The binder covers an exposed strand and the neighbouring helices of a hexosyltransferase from the tick Amblyomma americanum. All structures and binding outcomes here come from computation, not measurement.

Target: MVERSSEPRLTSRGGWAVIERCRHPLSVLLLVYTAPAGSSRRAVFRDTLMEEVAAQRFNWTAVFFTGRRPAESNVDVWLDQEVDTTGDLVLFPFEDTFAVMSIKFVAAMRWAAENCPVVQHVVKMDDDVLIQPFQVQFTLSRFCACPW

Starting minibinder: SGDLIIKIEDGKVTVIENDDEEFTVEIEEVDGDTKLTITDPDGDKISFIVLPDNTVKLFDDDDDDDEFEFSLQYIIISYSDDKKLFIFRFFYR

The predicted pose of the binder on its target:
């Protein structure tokens, strides 16, 4: 599993807590795009959206994806620390710029396919998108007789 | 704001919903496969190749051989206030 998490060019670090959660089937995996310096948005996301998900008893988990910001070395240091401590942040080796958004999308989807193969839905979102978990759950039920 | 809902069934791509035609959806046949290209209101594009068995391939701009395959049933894109939410429903057999 770990050996095959990504190709050498797209080798990633972190996400260990999500990988553990993905050993069991999930209804939704939230793929959350975040900026290297976006720790405050990530904390709000964990403390608001994911708390509501837990309160609704939805079988969801979230994983954040970011590249590096080598021009701001203190950001990279704190990024490495967050990757190691939270378990929900996946760090790619490339510099995180707008120009790499398609690379980031493919890398995140590859990560999900390799590490969470039994998940029923993947929801890609930016970390500043406000969703209502109940509305997403309702939308998903419209189109299939899906287990939750 | 608006939703785009695309169903994939037996290798066929059907646009179920495209609210106020906010999205441009291009469907073309390539050697027995279907190329699906979606352009959002900001002009951003994403492309998929859909095979007859519902396998969907994604492309990396830097590596034409870097394809991942998924068995997808639906692609749902919700767009509101310049923000996008993508939902992929996997098909299990």
């Amino acid at each position: 599993m770990v050996e095959r998490s990504s190709e050498p060019r797209l080798t990633s670090r972190g996400g260990w807590a999500v990988i553990e959660r993905c050993r069991h089937p999930l209804s939704v995996l939230l793929l959350v795009y975040t900026a290297p310096a976006g720790s405050s948005r990530r904390a709000v996301f964990r403390d608001t959206l994911m708390e509501e998900v837990a309160a609704q008893r939805f079988n969801w988990t979230a994983v954040f994806f970011t590249g590096r910001r080598p021009a701001e070395s203190n950001v990279d240091v704190w990024l490495d620390q967050e990757v190691d401590t939270t378990g929900d942040l996946v760090l790619f080796p490339f510099e995180d710029t707008f120009a790499v958004m398609s690379i980031k999308f493919v890398a995140a989807m590859r990560w999900a396919a390799e590490n969470c193969p039994v998940v029923q839905h993947v929801v890609k979102m930016d970390d500043d998108v406000l969703i209502q978990p109940f509305q997403v759950q309702f939308t998903l039920s419209r189109f299939c007789a899906c287990p939750w | 704001s608006g939703d785009l809902i695309i169903k994939i069934e037996d290798g066929k791509v059907t646009v179920i919903e495209n609210d106020d035609e906010e999205f441009t959806v291009e469907i073309e046949e390539v050697d027995g496969d279907t190329k699906l290209t979606i352009t959002d209101p900001d002009g951003d594009k994403i492309s998929f190749i859909v095979l007859p068995d519902n396998t969907v391939k994604l492309f990396d701009d830097d590596d034409d051989d870097d394809e991942f395959e998924f068995s997808l049933q639906y692609i749902i894109i919700s767009y509101s206030d310049d923000k996008k939410l993508f939902i992929f429903r996997f098909f299990y057999r």

The binder's strand from Leu85 to Phe90 pairs with the target's backbone from Gln120 to Lys124. Each trial mutates the parent, the best design so far, which is replaced only when a variant improves on it.

## Trial 1

Q: Only gains in predicted binding are worth keeping. Does E67P with K83Y qualify?

A: It qualifies, and becomes the parent. In the binder's loops, Pro67 now grazes the target's Arg110, while Tyr83 keeps Lys83's contact with target Val129 but drops its hydrogen bond to the Asp128 backbone. Binder Asp3 gains a salt bridge to target Arg142. Proline may stiffen its loop, but neither mutation can claim the credit alone.

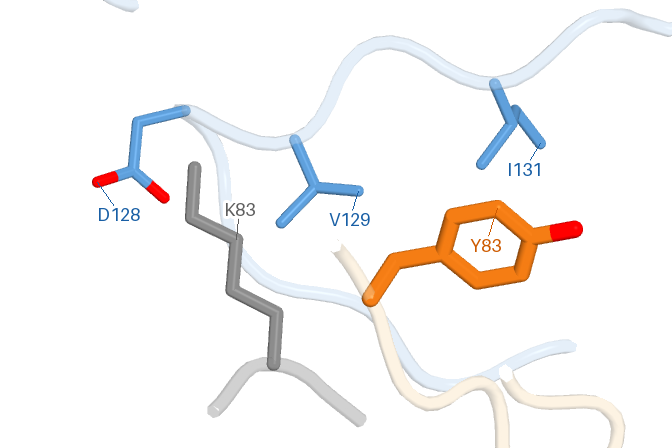
K83Y beside Asp128, Val129 and Ile131, with the old side chain gray, the new one orange and target residues blue. Each close-up shows one of several predicted models, with close polar atoms joined by dashes; the discussion ignores those that don't recur across predictions.

## Trial 2

Q: Could you tell me whether F70Q with Y83F improves predicted affinity?

A: No, it drops sharply, and the binder cannot be placed reliably. In the parent, Phe70 rests on the target's helical Met109 and Tyr83 on Val129. Polar glutamine probably suits methionine poorly, though removing the tyrosine hydroxyl may also matter.

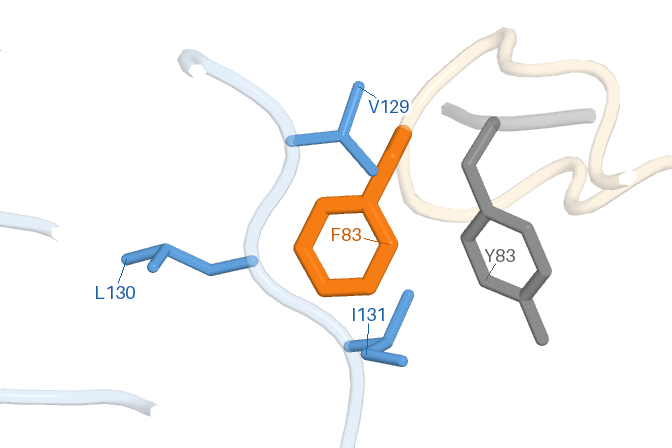
Y83F near Val129, Leu130 and Ile131, with the variant laid onto the parent's pose.

## Trial 3

Q: Do Y83H and R93L make a better or a worse binder in the model?

A: A worse one. His83 still meets target Val129, but the binder's terminal residue loses its light touch on Pro117 and Val118. Binder Leu85 also leaves target Val123, and the Asp3 salt bridge disappears, so the cost may be spread across the interface.

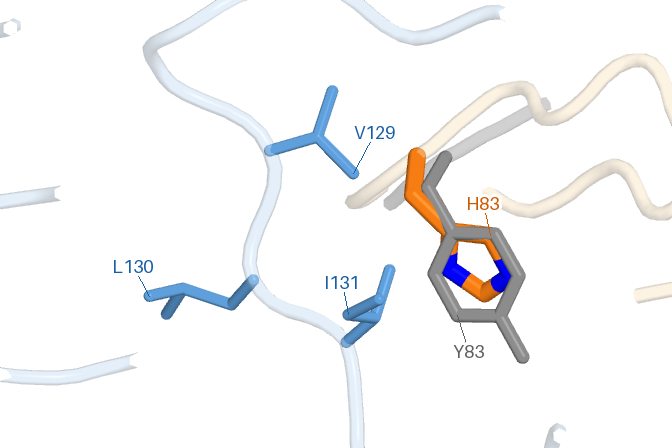
Y83H near Val129, Leu130 and Ile131.

## Trial 4

Q: Do E17R and F68V tighten or loosen the modelled complex?

A: They tighten it, and both carry forward. Arg17 gives up Glu17's salt bridge to target Arg142, which appears dispensable. Strand residue 68 shifts from the target's Met109, Arg110 and Ala113 to Val106 and Arg110. Compact, strand-favoring valine may fit this helix more comfortably.

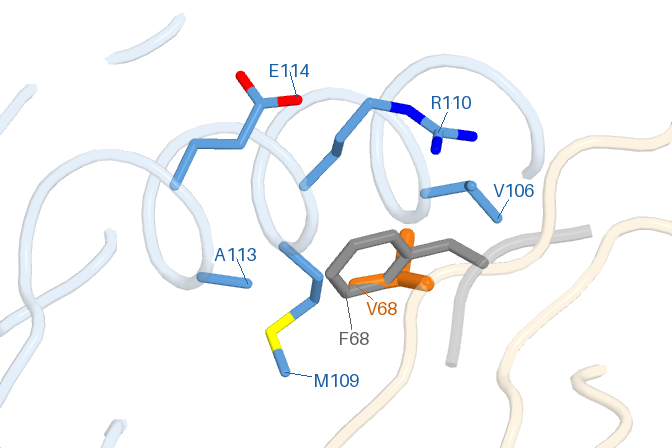
F68V beside Val106, Met109, Arg110 and Ala113.

## Trial 5

Q: How do D63N and S78H change predicted affinity?

A: They probably leave it unchanged, so the parent stays. Loop residue 63 loses a faint contact with target Ile103, and strand residue 78 has no steady partner either way. New contacts elsewhere, including a salt bridge from binder Asp66 to target Arg110, bring no net gain.

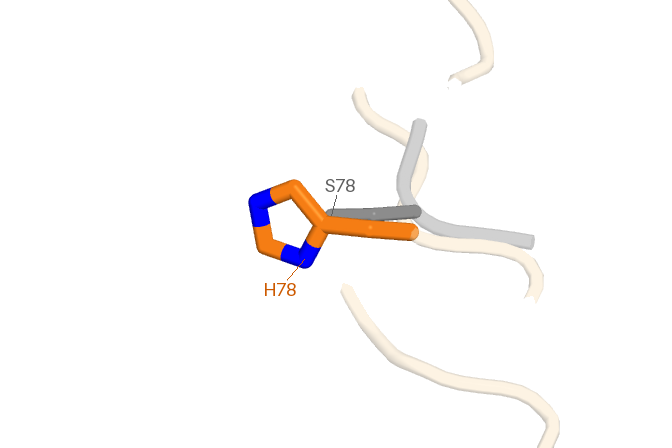
S78H, with no target residue close enough to draw.

## Trial 6

Q: Does F59L with V68N count as a gain in predicted binding?

A: It doesn't; binding goes down. Leu59 loses Phe59's slight contact with target Val106, while Asn68 keeps Val106 but releases Arg110. Binder Leu58 also leaves target Met109, and Asp66 loses a backbone hydrogen bond with Arg110. Polar asparagine may be a poor match for this helix face.

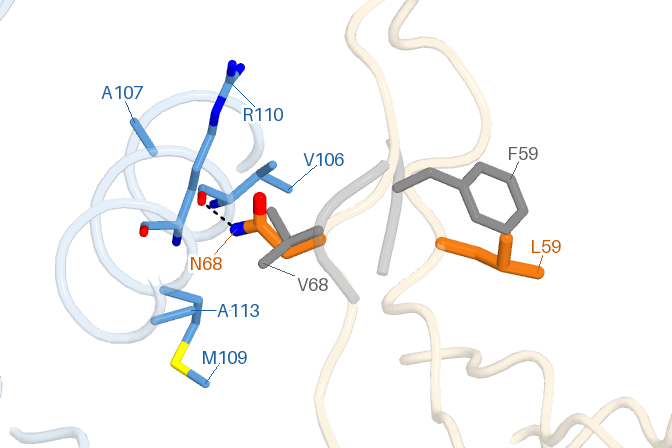
V68N and F59L near Val106, Met109 and Arg110.

## Trial 7

Q: Would you say F88M with R93W improves predicted affinity?

A: No, it holds steady. In the binder's pairing strand, Met88 keeps the packing on target Phe105 and Met109 and the backbone bond to Val122, and now also leans on Val122. Flexible, nonpolar methionine seems an adequate substitute for the ring. Residue 93 has no lasting contact before or after.

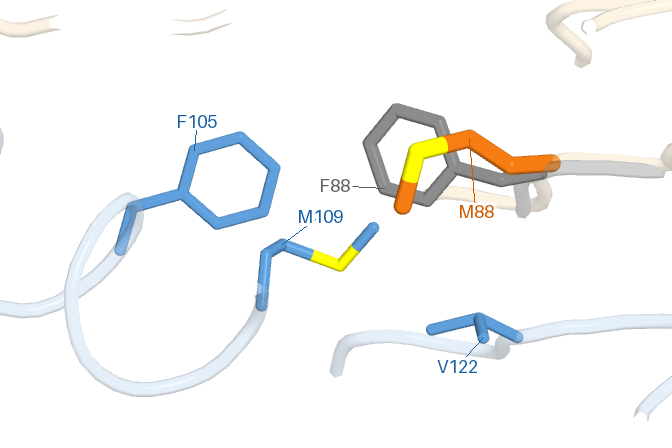
F88M against Phe105, Met109 and Val122.

## Trial 8

Q: Is the binder predicted to be better or worse with F59L and Y92W?

A: Worse. Residue 59 still brushes target Val106, and Trp92 reaches Pro117 where Tyr92 had no steady partner. Binder Asp60, however, trades its hydrogen bond to target Ser102 for packing on Val106. F59L appears in both this setback and trial 6, which makes it a suspect.

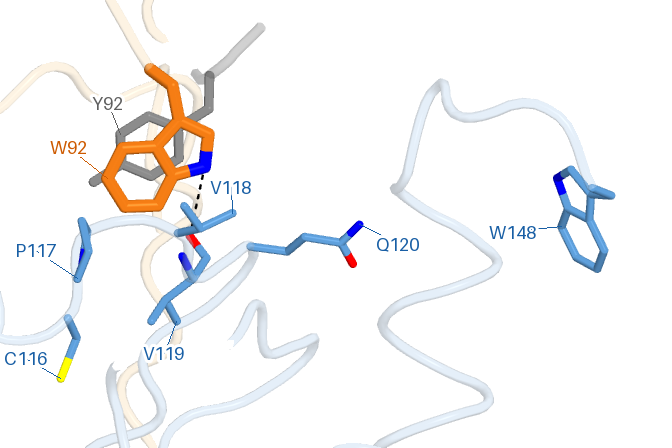
Y92W near Pro117, Val118 and Val119.

## Trial 9

Q: In the model, do P67I, I87L and F91W tighten or loosen the complex?

A: They loosen it. Ile67 makes a backbone hydrogen bond with target Arg110, which Pro67 only grazed. Leu87 keeps Ile87's partners, Val123 and Leu140, and residue 91 remains without one. The bond from binder Asp60 to target Ser102 goes again, but the mutated residues' own contacts do not explain the decline.

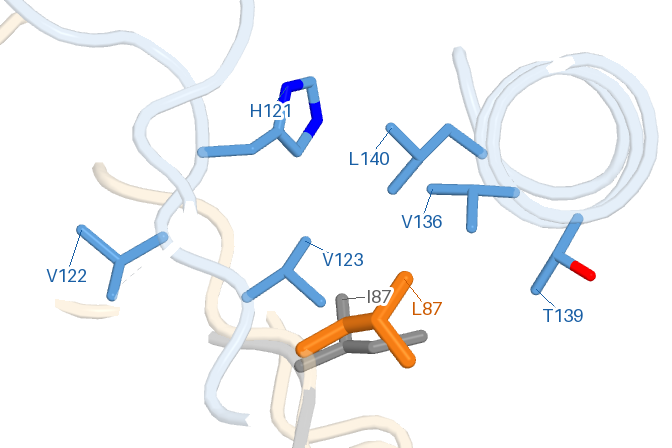
I87L beside Val123 and Leu140.

## Trial 10

Q: What do Y83R and I87D do to predicted affinity?

A: They lower it greatly, and the binder shifts position. Arg83 loses Tyr83's packing on target Val129 and Ile131, and Asp87 abandons Val123 and Leu140. Binder Leu58, Leu85 and Arg89 lose contacts too. Charged groups are costly to bury, so these greasy surfaces probably reject them.

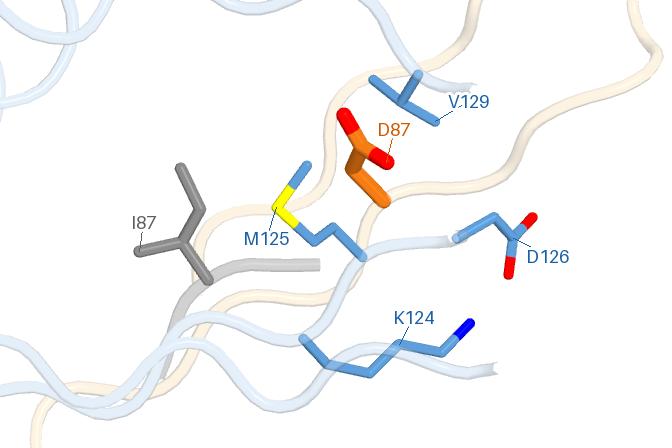
I87D with Lys124, Met125, Asp126 and Val129, the old binder laid onto the new pose.

## Trial 11

Q: Does Y74W with F86V earn a place by raising predicted binding?

A: It doesn't; binding is flat. Trp74 rests on target Cys144, where Tyr74 skimmed Phe143. Val86 retains both the packing and the backbone hydrogen bond with target Lys124, suggesting that this strand position needs no ring.

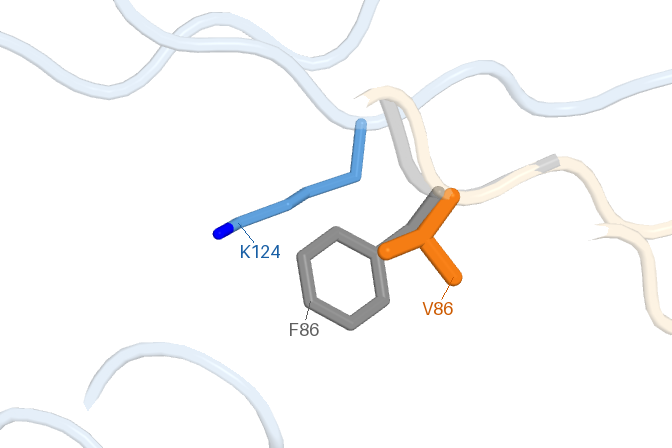
F86V beside Lys124.

## Trial 12

Q: Can you tell me whether Q73M, Y83I and Y92N improve predicted affinity?

A: No, it stays level. Residue 73 remains out of contact, Ile83 holds target Val129 but not Ile131, and Asn92 brushes Pro117. Binder Tyr74 replaces Arg89 in hydrogen bonding to target His121. In this combination, at least, position 83 manages without a ring or hydroxyl.

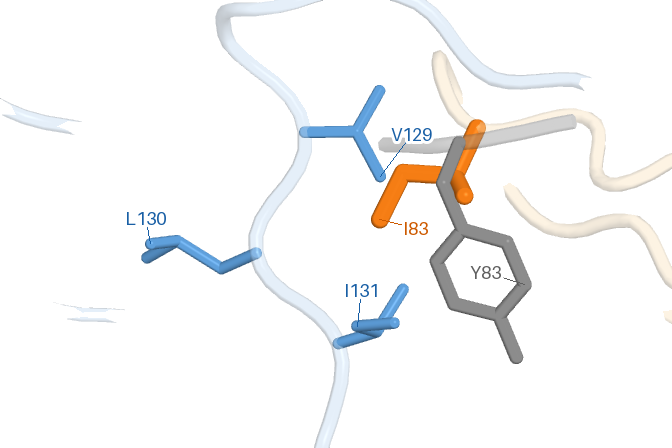
Y83I near Val129, Leu130 and Ile131.

## Trial 13

Q: Do F86W and I87W give a better or a worse binder, as modelled?

A: A far worse one. Trp86 keeps the contacts with target Lys124, and Trp87 adds Thr139 and Phe143 to Val123 and Leu140. Yet hydrogen bonds vanish between binder Asp60 and target Ser102, and binder Arg89 and target His121. The bulky rings may prevent the binder from seating properly.

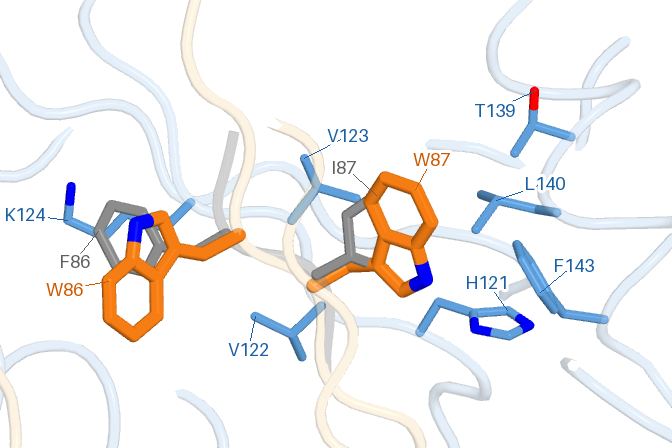
I87W and F86W among Val123, Lys124, Thr139, Leu140 and Phe143.

## Trial 14

Q: Is the computed complex tighter or looser with L58Y and D65K?

A: Looser. On its strand, Tyr58 keeps target Phe105 and Val106 but loses Met109, perhaps because a rigid, polar-tipped ring fits less well than leucine. Loop residue 65 loses its slight contact with target Arg110, whose positive charge could repel lysine.

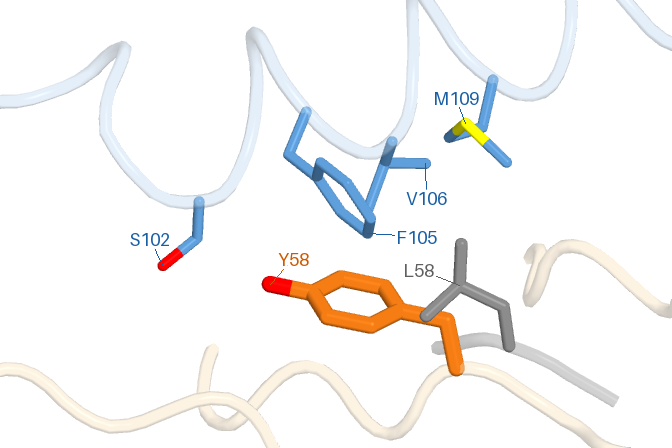
L58Y beside Ser102, Phe105, Val106 and Met109.

## Trial 15

Q: How do K7L, I46V and Y74R affect predicted affinity?

A: They raise it, and all three carry forward. Leu7 settles on target Trp148, a natural nonpolar partner, where Lys7 had no steady contact. Val46 keeps Ile46's hold on Phe105, and Arg74 drops Tyr74's faint touch on Phe143. Binder Asp60 and Tyr92 gain hydrogen bonds to the target's backbone, and Phe70 reaches Ala113, while Ile76 and Tyr83 lose some packing. The credit cannot be divided.

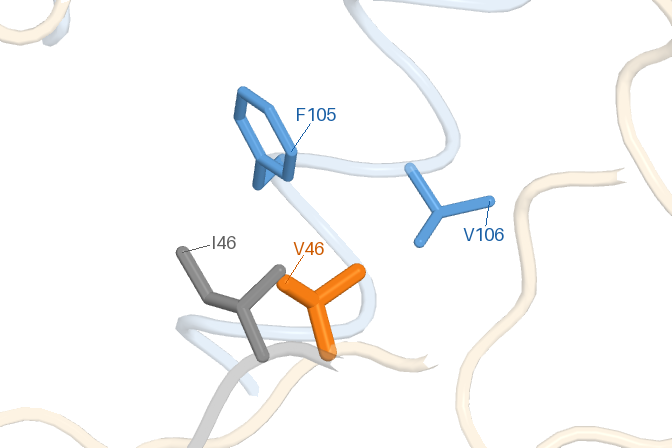
I46V near Phe105 and Val106.

## Trial 16

Q: Do D64P, D66E and R89S qualify as a gain in predicted binding?

A: They don't; binding falls and the binder shifts. Residue 64 stays out of contact, while Glu66 keeps the backbone bond with target Arg110 and adds packing on Arg9. Ser89 still hydrogen bonds to target His121 but lacks arginine's packing on His121 and Cys144, so length may matter here. The backbone bonds gained in trial 15 also disappear.

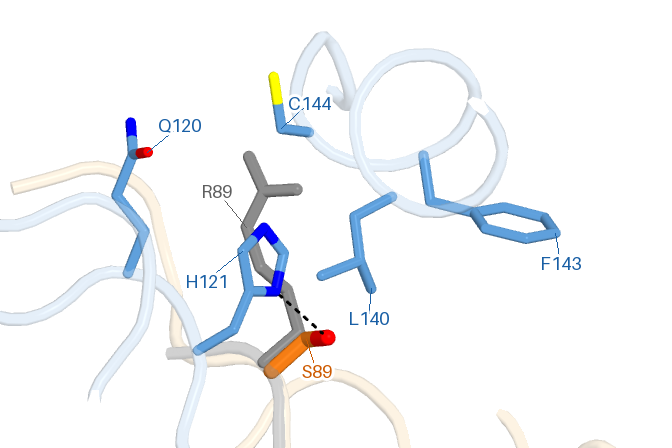
R89S near His121 and Cys144.

## Trial 17

Q: Could you say whether Y83F with F90V improves predicted affinity?

A: No, it falls steeply, leaving no trustworthy pose. In the parent, Tyr83 lightly touches target Val129, Ile131, Gln135 and Thr139, while Phe90 bonds to the Gln120 backbone and covers Val122. Valine may be too small there, but Y83F also features in trial 2's collapse and could share the blame.

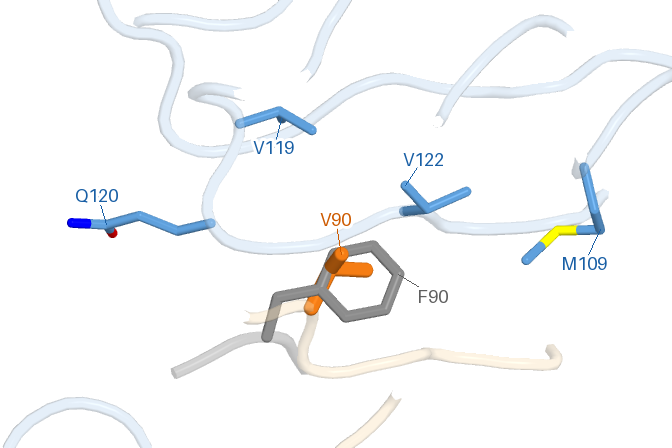
F90V near Met109, Val119, Gln120 and Val122.

## What the target wants

The best design comes from trial 15 and carries K7L, E17R, I46V, E67P, F68V, Y74R and K83Y. It is predicted to bind far better than the start, with a confidently modelled interface.

Final design: SGDLIILIEDGKVTVIRNDDEEFTVEIEEVDGDTKLTITDPDGDKVSFIVLPDNTVKLFDDDDDDDPVEFSLQRIIISYSDDYKLFIFRFFYR

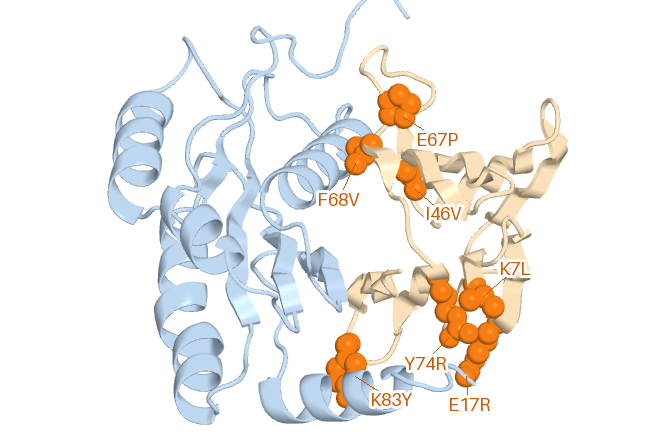
The whole final complex, target pale blue and binder pale orange, with side chains that differ from the start as orange spheres.

The predictions favor backbone pairing from binder positions 86, 88 and 90 to the target's Lys124, Val122 and Gln120, flanked by nonpolar side chains. On one side, binder Leu85 and Ile87 cover target Val123, Met125, Ile131 and Leu140. On the other, Val46, Leu58, Phe70 and Phe88 cover the helix bearing Phe105 and Met109, with Val68 against Arg110. Valine seems tolerated at 86 and methionine at 88.

Around this core, the favored design keeps binder Phe90 on target Val122, Leu7 on Trp148, long Arg89 along His121, Asp60 bonded to Ser102, and Tyr83 in its loop.

Because mutations came in groups, the cautions are inferences. The predictions discourage charge or great bulk at binder position 87, polar replacements at 58, 68 and 70, shorter side chains at 59, 89 and 90, and phenylalanine at 83.